User: The target is the ATP-cone domain of the transcriptional repressor NrdR from Lactobacillus delbrueckii subsp. bulgaricus.

Target sequence: LLVIKNDGTREAFSREKILNGVAAACQKRPVTSEQLNKLVDNVENRIRAKGVSEIYSKEIGELVMDQLADIDDVAYIRFASIYRQFTDMSS

Starting nanobody, numbered sequentially along the chain: QVQLQESGGGLVQAGGSLRLSCAASGNITSSNPMGWYRQAPGKEREFVAGIRGGGTKYADSVKGRFTISRDNAKNTVYLQMNSLKPEDTAVYYCAAVDLDEFKVYWGQGTQVTVSS

A model of the two together, with the target as the first chain:
């Protein structure tokens, strides 16, 4: 599984990148490491269910935001208010 | 690992100008989108301006008065605020994002107070 980055280059899928990003978004929030790992598992499962060999990083970002919305409203708002605002720029 | 340091806030009279700076360190480069948000007391944090590659974006409430720019050599983003109004009073936060690493970064904020 390859991730198509915003500059058009490809890299191997890494759950650690997603985990690190969401952990930072949930800093000082009542979200456990178990919840964060489950979030990343759910994102991985949804990607694999698509049956694709490549996925855009922005598609992964949307899946992450969907999962964050179910876990913690404050973490979701912090992440989504920046992530979505800038994914729409210059495209 | 990534740090955003805001500066340039202060007290200014209505109609005046201020320039905010946000210096980025760590793994943030000129290719990462950056922007400014603000939060007035009792309100939610709101988007002010953003810059990504060749594009800029502004909230309707600041268009024509505020200008965002980036100095790639200094890895610094600026917000030039002209024709300031009391309703611009807020803590201004710098933000950056790494869309490919799914990481969002916030600065600690700088106070802007516009007196009538």
């Amino acid at each position: 599984l390859l991730v198509i980055k915003n500059d058009g280059t490809r890299e191997a899928f890494s759950r650690e990148k997603i985990l690190n990003g969401v952990a930072a978004a949930c800093q000082k929030r009542p979200v456990t490491s178990e919840q964060l790992n489950k979030l990343v598992d759910n994102v991985e499962n949804r990607i694999r269910a698509k049956g694709v060999s490549e996925i855009y990083s922005k598609e992964i970002g949307e899946l992450v935001m969907d999962q964050l919305a179910d876990i913690d409203d404050v973490a979701y708002i912090r992440f989504a208010s920046i992530y979505r605002q800038f994914t729409d720029m210059s495209s | 690992q990534v740090q955003l340091q805001e500066s340039g806030g202060g007290l200014v009279q209505a109609g005046g100008s201020l320039r905010l700076s946000c210096a980025a360190s760590g793994n943030i480069t000129s290719s990462n989108p950056m922007g400014w948000y603000r939060q007035a007391p009792g309100k939610e944090r709101e988007f002010v301006a953003g810059i990504r590659g060749g594009g800029t974006k502004y909230a309707d409430s600041v268009k024509g008065r505020f200008t965002i720019s980036r100095d790639n050599a200094k890895n610094t983003v600026y917000l030039q605020m002209n024709s300031l109004k009391p309703e611009d009073t807020a803590v201004y936060y710098c933000a950056a994002v790494d869309l490919d690493e799914f990481k969002v970064y916030w600065g600690q904020g700088t106070q802007v107070t516009v007196s009538s």

Advisor: All structures described here, and all gains or losses, are computed estimates rather than measurements.

User: What happens when the binder changes G to Y at position 35 and G to L at position 55?

Advisor: G35 in CDR1 grazes target F86, and G55 in CDR2 grazes target M89 and S90. The design ranks far lower than the starting nanobody, which remains the baseline. No reliable bound structure emerges. Added bulk may crowd the interface, but either substitution could be responsible.

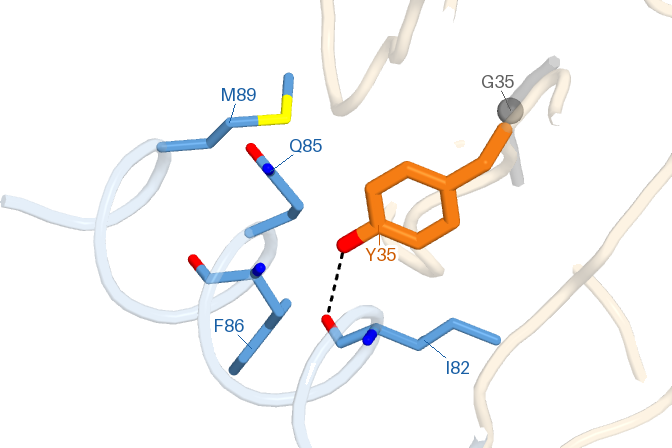
G to Y at position 35 with target I82, Q85, F86 and M89, showing the old side chain in gray, the new in orange and target residues in blue. Each close-up shows one of several predicted models, with close polar atoms joined by dashes; a bond that most other predictions lack is treated as absent in the text.

User: What about R to W at position 52?

Advisor: R52 in CDR2 hydrogen-bonds to target N6 and the backbone of F86 and M89, and rests against M89. The substitution is predicted to weaken binding and is dropped. The binder's placement becomes uncertain, plausibly because tryptophan cannot reproduce arginine's spread of hydrogen bonds.

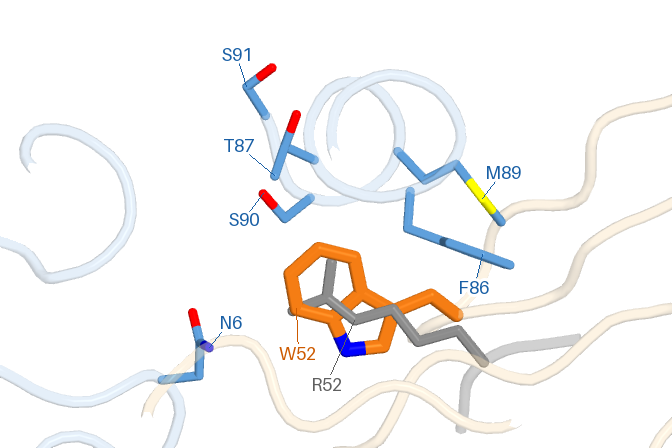
R to W at position 52, with target N6, F86 and M89.

User: And D to A at position 100 with E to D at position 101?

Advisor: Both sit in CDR3. D100 lies against target K5 and N6 and hydrogen-bonds to N6 and S57. E101 forms a salt bridge with target K17, near the like-charged E11. By the model, this design is much less likely to bind. It has no dependable pose. Alanine removes side-chain hydrogen bonding, and the shorter aspartate may reach K17 poorly, though their effects cannot be separated.

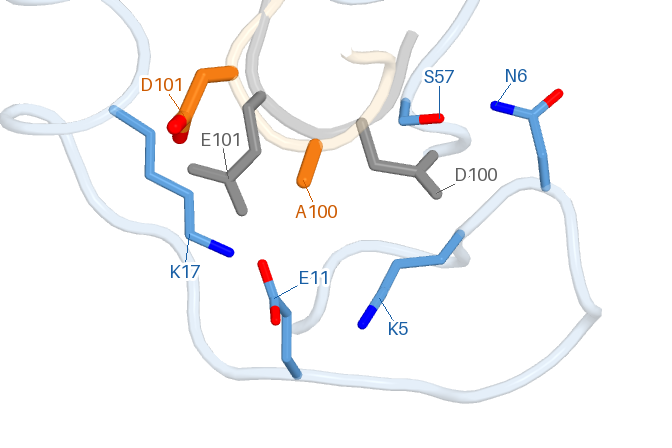
D to A at position 100 and E to D at position 101, laid onto the baseline's pose, with target K5, N6, E11, K17 and S57.

User: How does D to G at position 100 fare with F to P at position 102?

Advisor: D100 bonds to target N6 and S57, while F102, also in CDR3, nestles among target I18, I60, G61 and Y83. The pair ranks far lower than the baseline. The model cannot settle on a complex. Polar and aromatic side chains vanish together, and glycine and proline may also reshape the loop.

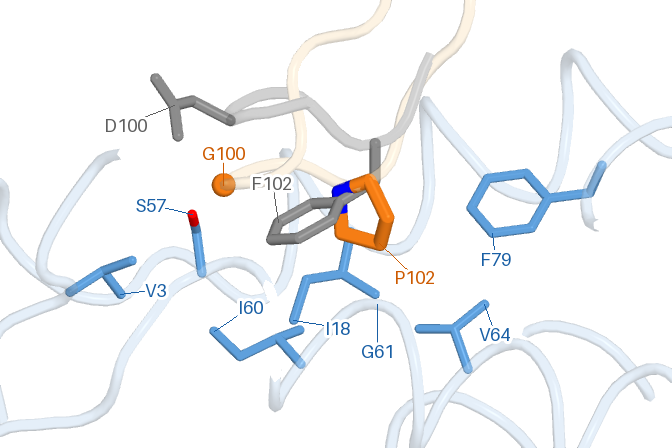
D to G at position 100 and F to P at position 102, with target I18, S57, I60 and G61.

User: What about D to Y at position 100 plus K to V at position 103?

Advisor: D100 contacts target K5, N6 and S57, and K103 in CDR3 leans on target N20. Weaker binding is predicted, so the baseline stands. The new contacts are uncertain. Tyrosine may fit the aspartate's polar site poorly, but valine could also contribute.

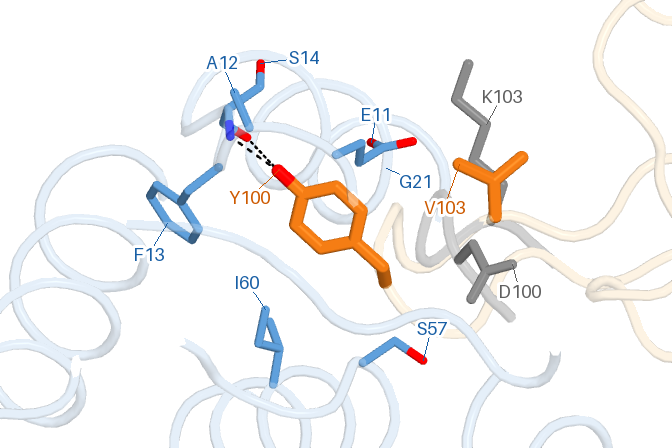
D to Y at position 100 and K to V at position 103, with target E11, G21, S57 and I60.

User: And K to T at position 103 alone?

Advisor: This replaces the lysine resting on target N20. The design ranks lower. Threonine only brushes target G21, suggesting that lysine's reach or positive charge is useful here.

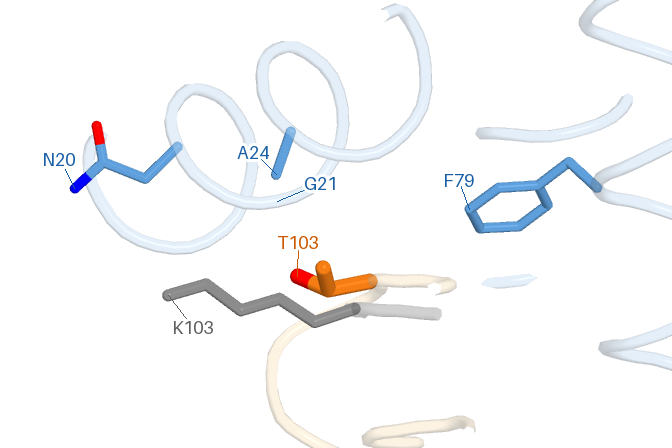
K to T at position 103, with target N20, G21, A24 and F79.

User: What does F to S at position 102 do?

Advisor: F102 fills the largely hydrophobic site formed by target I18, I60, G61 and Y83. Serine is predicted to weaken binding sharply. No convincing complex is found, probably because a small polar side chain leaves that site unfilled.

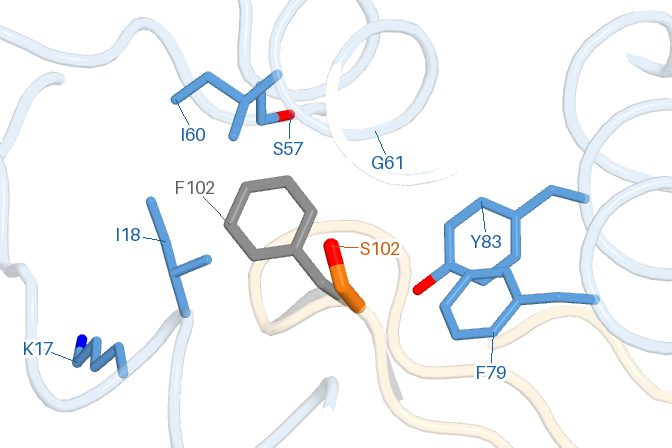
F to S at position 102, with target I18, I60, G61 and Y83.

User: How about D to N at position 100?

Advisor: D100 hydrogen-bonds to target N6 and S57, beside K5. The model finds this design far less likely to bind and cannot place it reliably. Asparagine is about the same size, but it is neutral and trades an acceptor oxygen for a donor group. The site therefore seems to need aspartate's charge, which would complement the target lysine, or its pattern of hydrogen-bond acceptors.

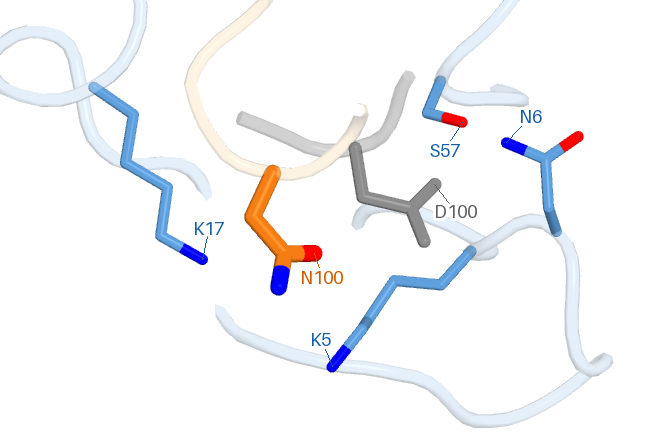
D to N at position 100, laid onto the baseline's pose, with target K5, N6, K17 and S57.

User: And F to M at position 102?

Advisor: The original ring touches target I18, I60, G61 and Y83. With methionine, the design ranks lower. Its pose is uncertain, although the drop is smaller than with serine. Hydrophobic character probably helps, with a flat, rigid ring fitting better than a flexible chain.

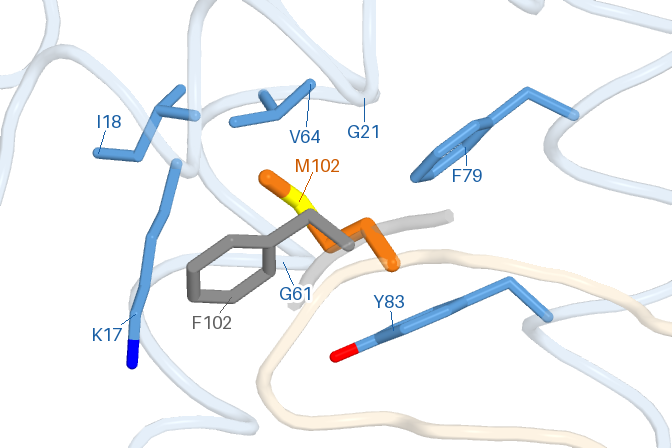
F to M at position 102, with target I18, G61, F79 and Y83.

User: What follows from G to L at position 50?

Advisor: G50 in CDR2 makes faint contact with target F86 and M89. Predicted binding is much weaker. No trustworthy bound arrangement appears, and there may be too little room for leucine here.

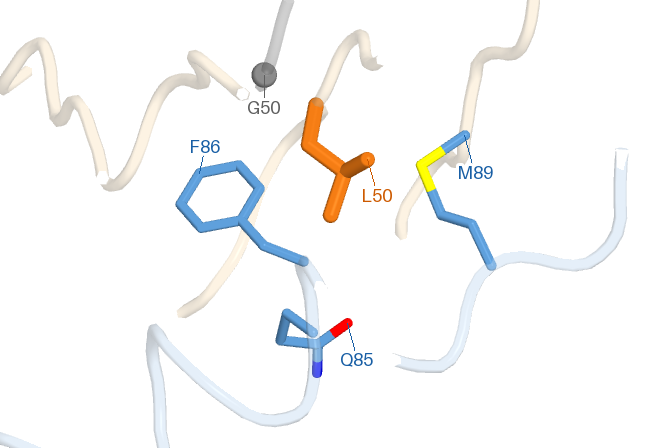
G to L at position 50, with target Q85, F86 and M89.

User: What about K to E at position 103?

Advisor: K103 lies against target N20. The charge reversal makes the design less likely to bind, by the model. Glutamate only skims target N20 and G21, and binder A95 loses contact with target I82. As with threonine, the loss of lysine's length or charge may matter. The starting nanobody is still the baseline.

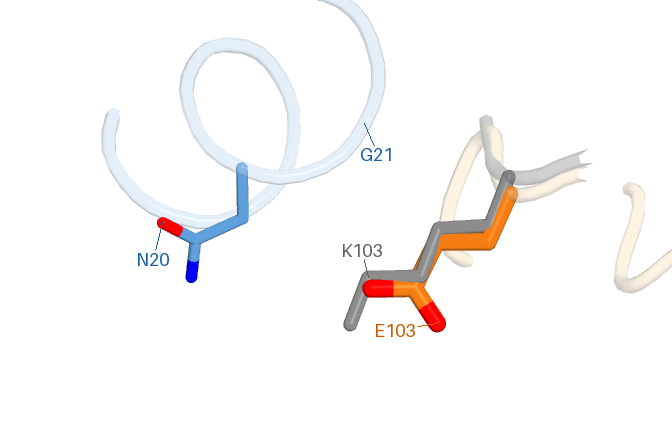
K to E at position 103, with target N20 and G21.

User: How does G to S at position 55 fare with V to T at position 104?

Advisor: G55 grazes target M89 and S90, while V104 in CDR3 sits against target F79 and I82. This design ranks higher and becomes the baseline. S55 hydrogen-bonds to the backbone of target S90, and T104 keeps the I82 contact but not F79. Binder Y37 gains contact with target F86, and binder K57 bonds to the backbone of target Q85.

Meanwhile, binder A95 and K103 stop packing against target I82 and N20, respectively, and binder L99 loses its backbone bond to target Y83. Small hydroxyl side chains may help by offering hydrogen bonds without much bulk, but neither substitution can be credited alone.

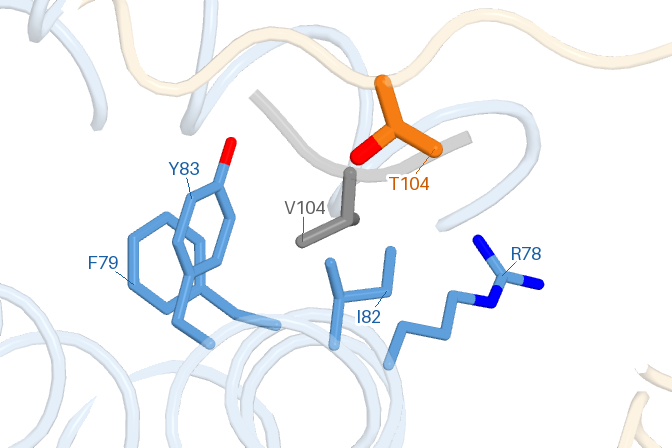
V to T at position 104, with target R78, F79, I82 and Y83.

User: And P to V at position 33?

Advisor: P33 in CDR1 presses against target F86. The design ranks far lower than the new baseline and is set aside. Its bound position is unresolved. Proline's ring may both fit the aromatic side chain and hold the loop in shape in a way valine cannot.

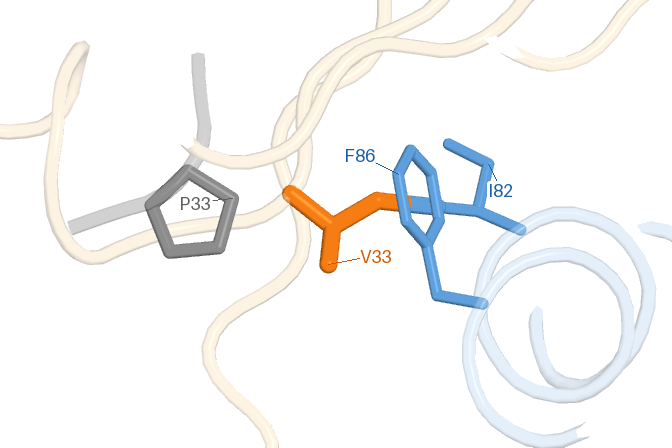
P to V at position 33, with target I82 and F86.

User: What does I to V at position 51 do?

Advisor: I51 in CDR2 has only glancing contact with target F86 and M89. The substitution is predicted to strengthen binding and joins the baseline. Valine touches the same residues just as lightly, so the contacts do not explain the gain.

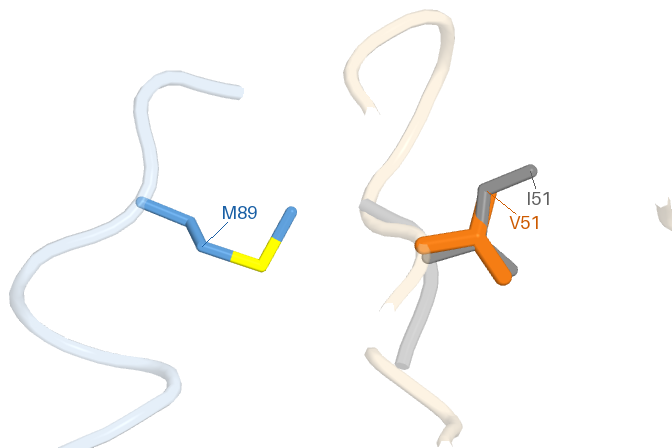
I to V at position 51, with target M89.

User: What about K to T at position 103 on this baseline?

Advisor: Here K103 only brushes target N20 and G21. The design again ranks lower, so lysine stays. Threonine makes no consistent contact with the target. Since lysine is preferred even without close packing, its charge or its influence on the loop may matter more than the N20 contact.

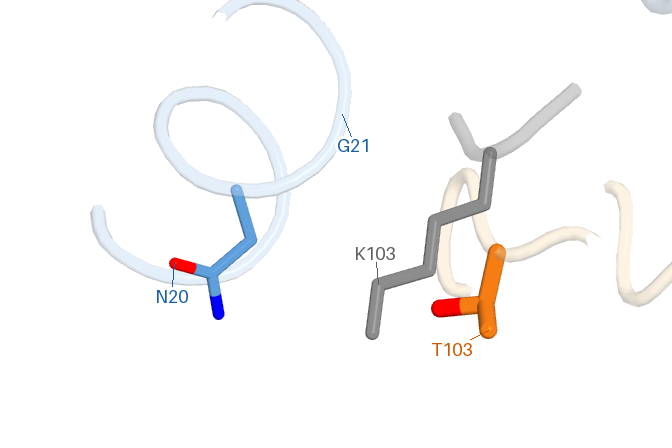
K to T at position 103, with target N20 and G21.

User: And K to G at position 57?

Advisor: In the current baseline, K57 in CDR2 rests on target M89. By the model, the design is more likely to bind, and it becomes the baseline. Glycine hardly reaches M89, but target Y83 gains hydrogen bonds with binder T104 and the backbone of binder F102 and K103. Binder R52 and L99 lose contact with target S91 and T87, respectively. Removing the long side chain may let the nanobody settle so that CDR3 engages Y83 better.

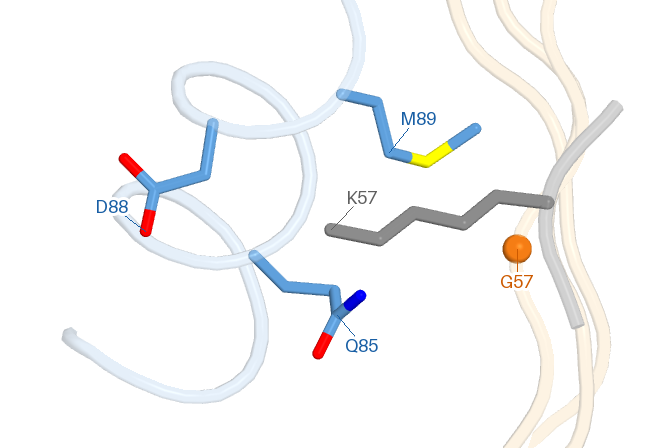
K to G at position 57, with target Q85, D88 and M89.

User: What happens with V to G at position 97 and L to G at position 99?

Advisor: Both CDR3 residues cover target Y83 and F86, and V97 also meets I82. The pair is predicted to weaken binding greatly and is not kept. No credible pose remains. Lost hydrophobic packing and a looser loop are likely causes, with each substitution's share unknown.

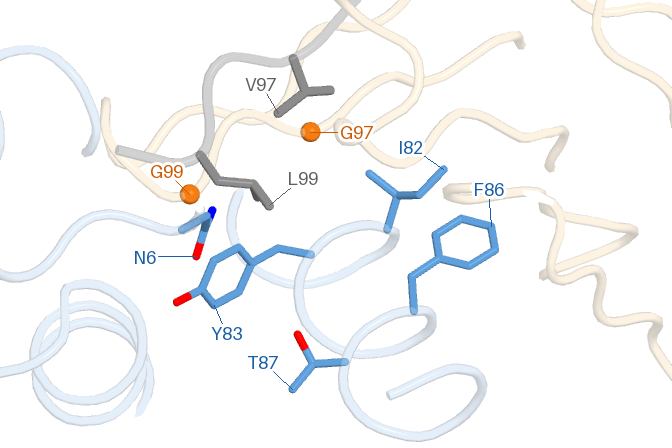
V to G at position 97 and L to G at position 99, with target I82, Y83 and F86.

User: Which design ranks highest overall?

Advisor: It combines G to S at position 55, V to T at position 104, I to V at position 51 and K to G at position 57. It ranks far higher than the start, and its interface is predicted with confidence.

Final sequence: QVQLQESGGGLVQAGGSLRLSCAASGNITSSNPMGWYRQAPGKEREFVAGVRGGSTGYADSVKGRFTISRDNAKNTVYLQMNSLKPEDTAVYYCAAVDLDEFKTYWGQGTQVTVSS

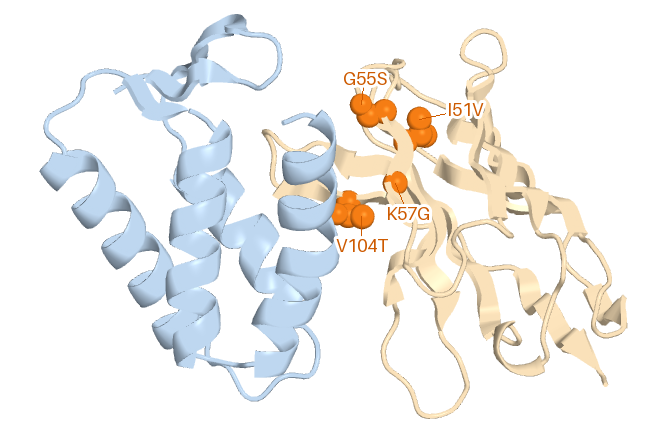
The whole final complex, with the target in pale blue, the binder in pale orange and side chains that differ from the start as orange spheres.

User: What does this target want from a binder?

Advisor: The predictions favor hydrophobic cover over the target helix carrying I82, Y83 and F86. Binder P33, V97 and L99 supply it, while framework Y37, F47 and W106 also meet that helix, though those are never varied. Phenylalanine is preferred at binder position 102, among target I18, I60, G61, F79 and Y83.

Around this core, the predictions favor binder D100 against target K5, N6 and S57, and binder R52 bonding to target N6 and the F86 backbone. Binder E101 pairs with target K17, although its contribution is not isolated. Lysine is preferred at binder position 103, valine at 51 and glycine at 57, with S55 and T104 supported as a pair.

The predictions disfavor neutralizing binder D100, removing the F102 ring, replacing P33 with valine or R52 with tryptophan, and reducing V97 and L99 together to glycine. They also argue against bulky side chains at binder position 50, or at 35 and 55 together.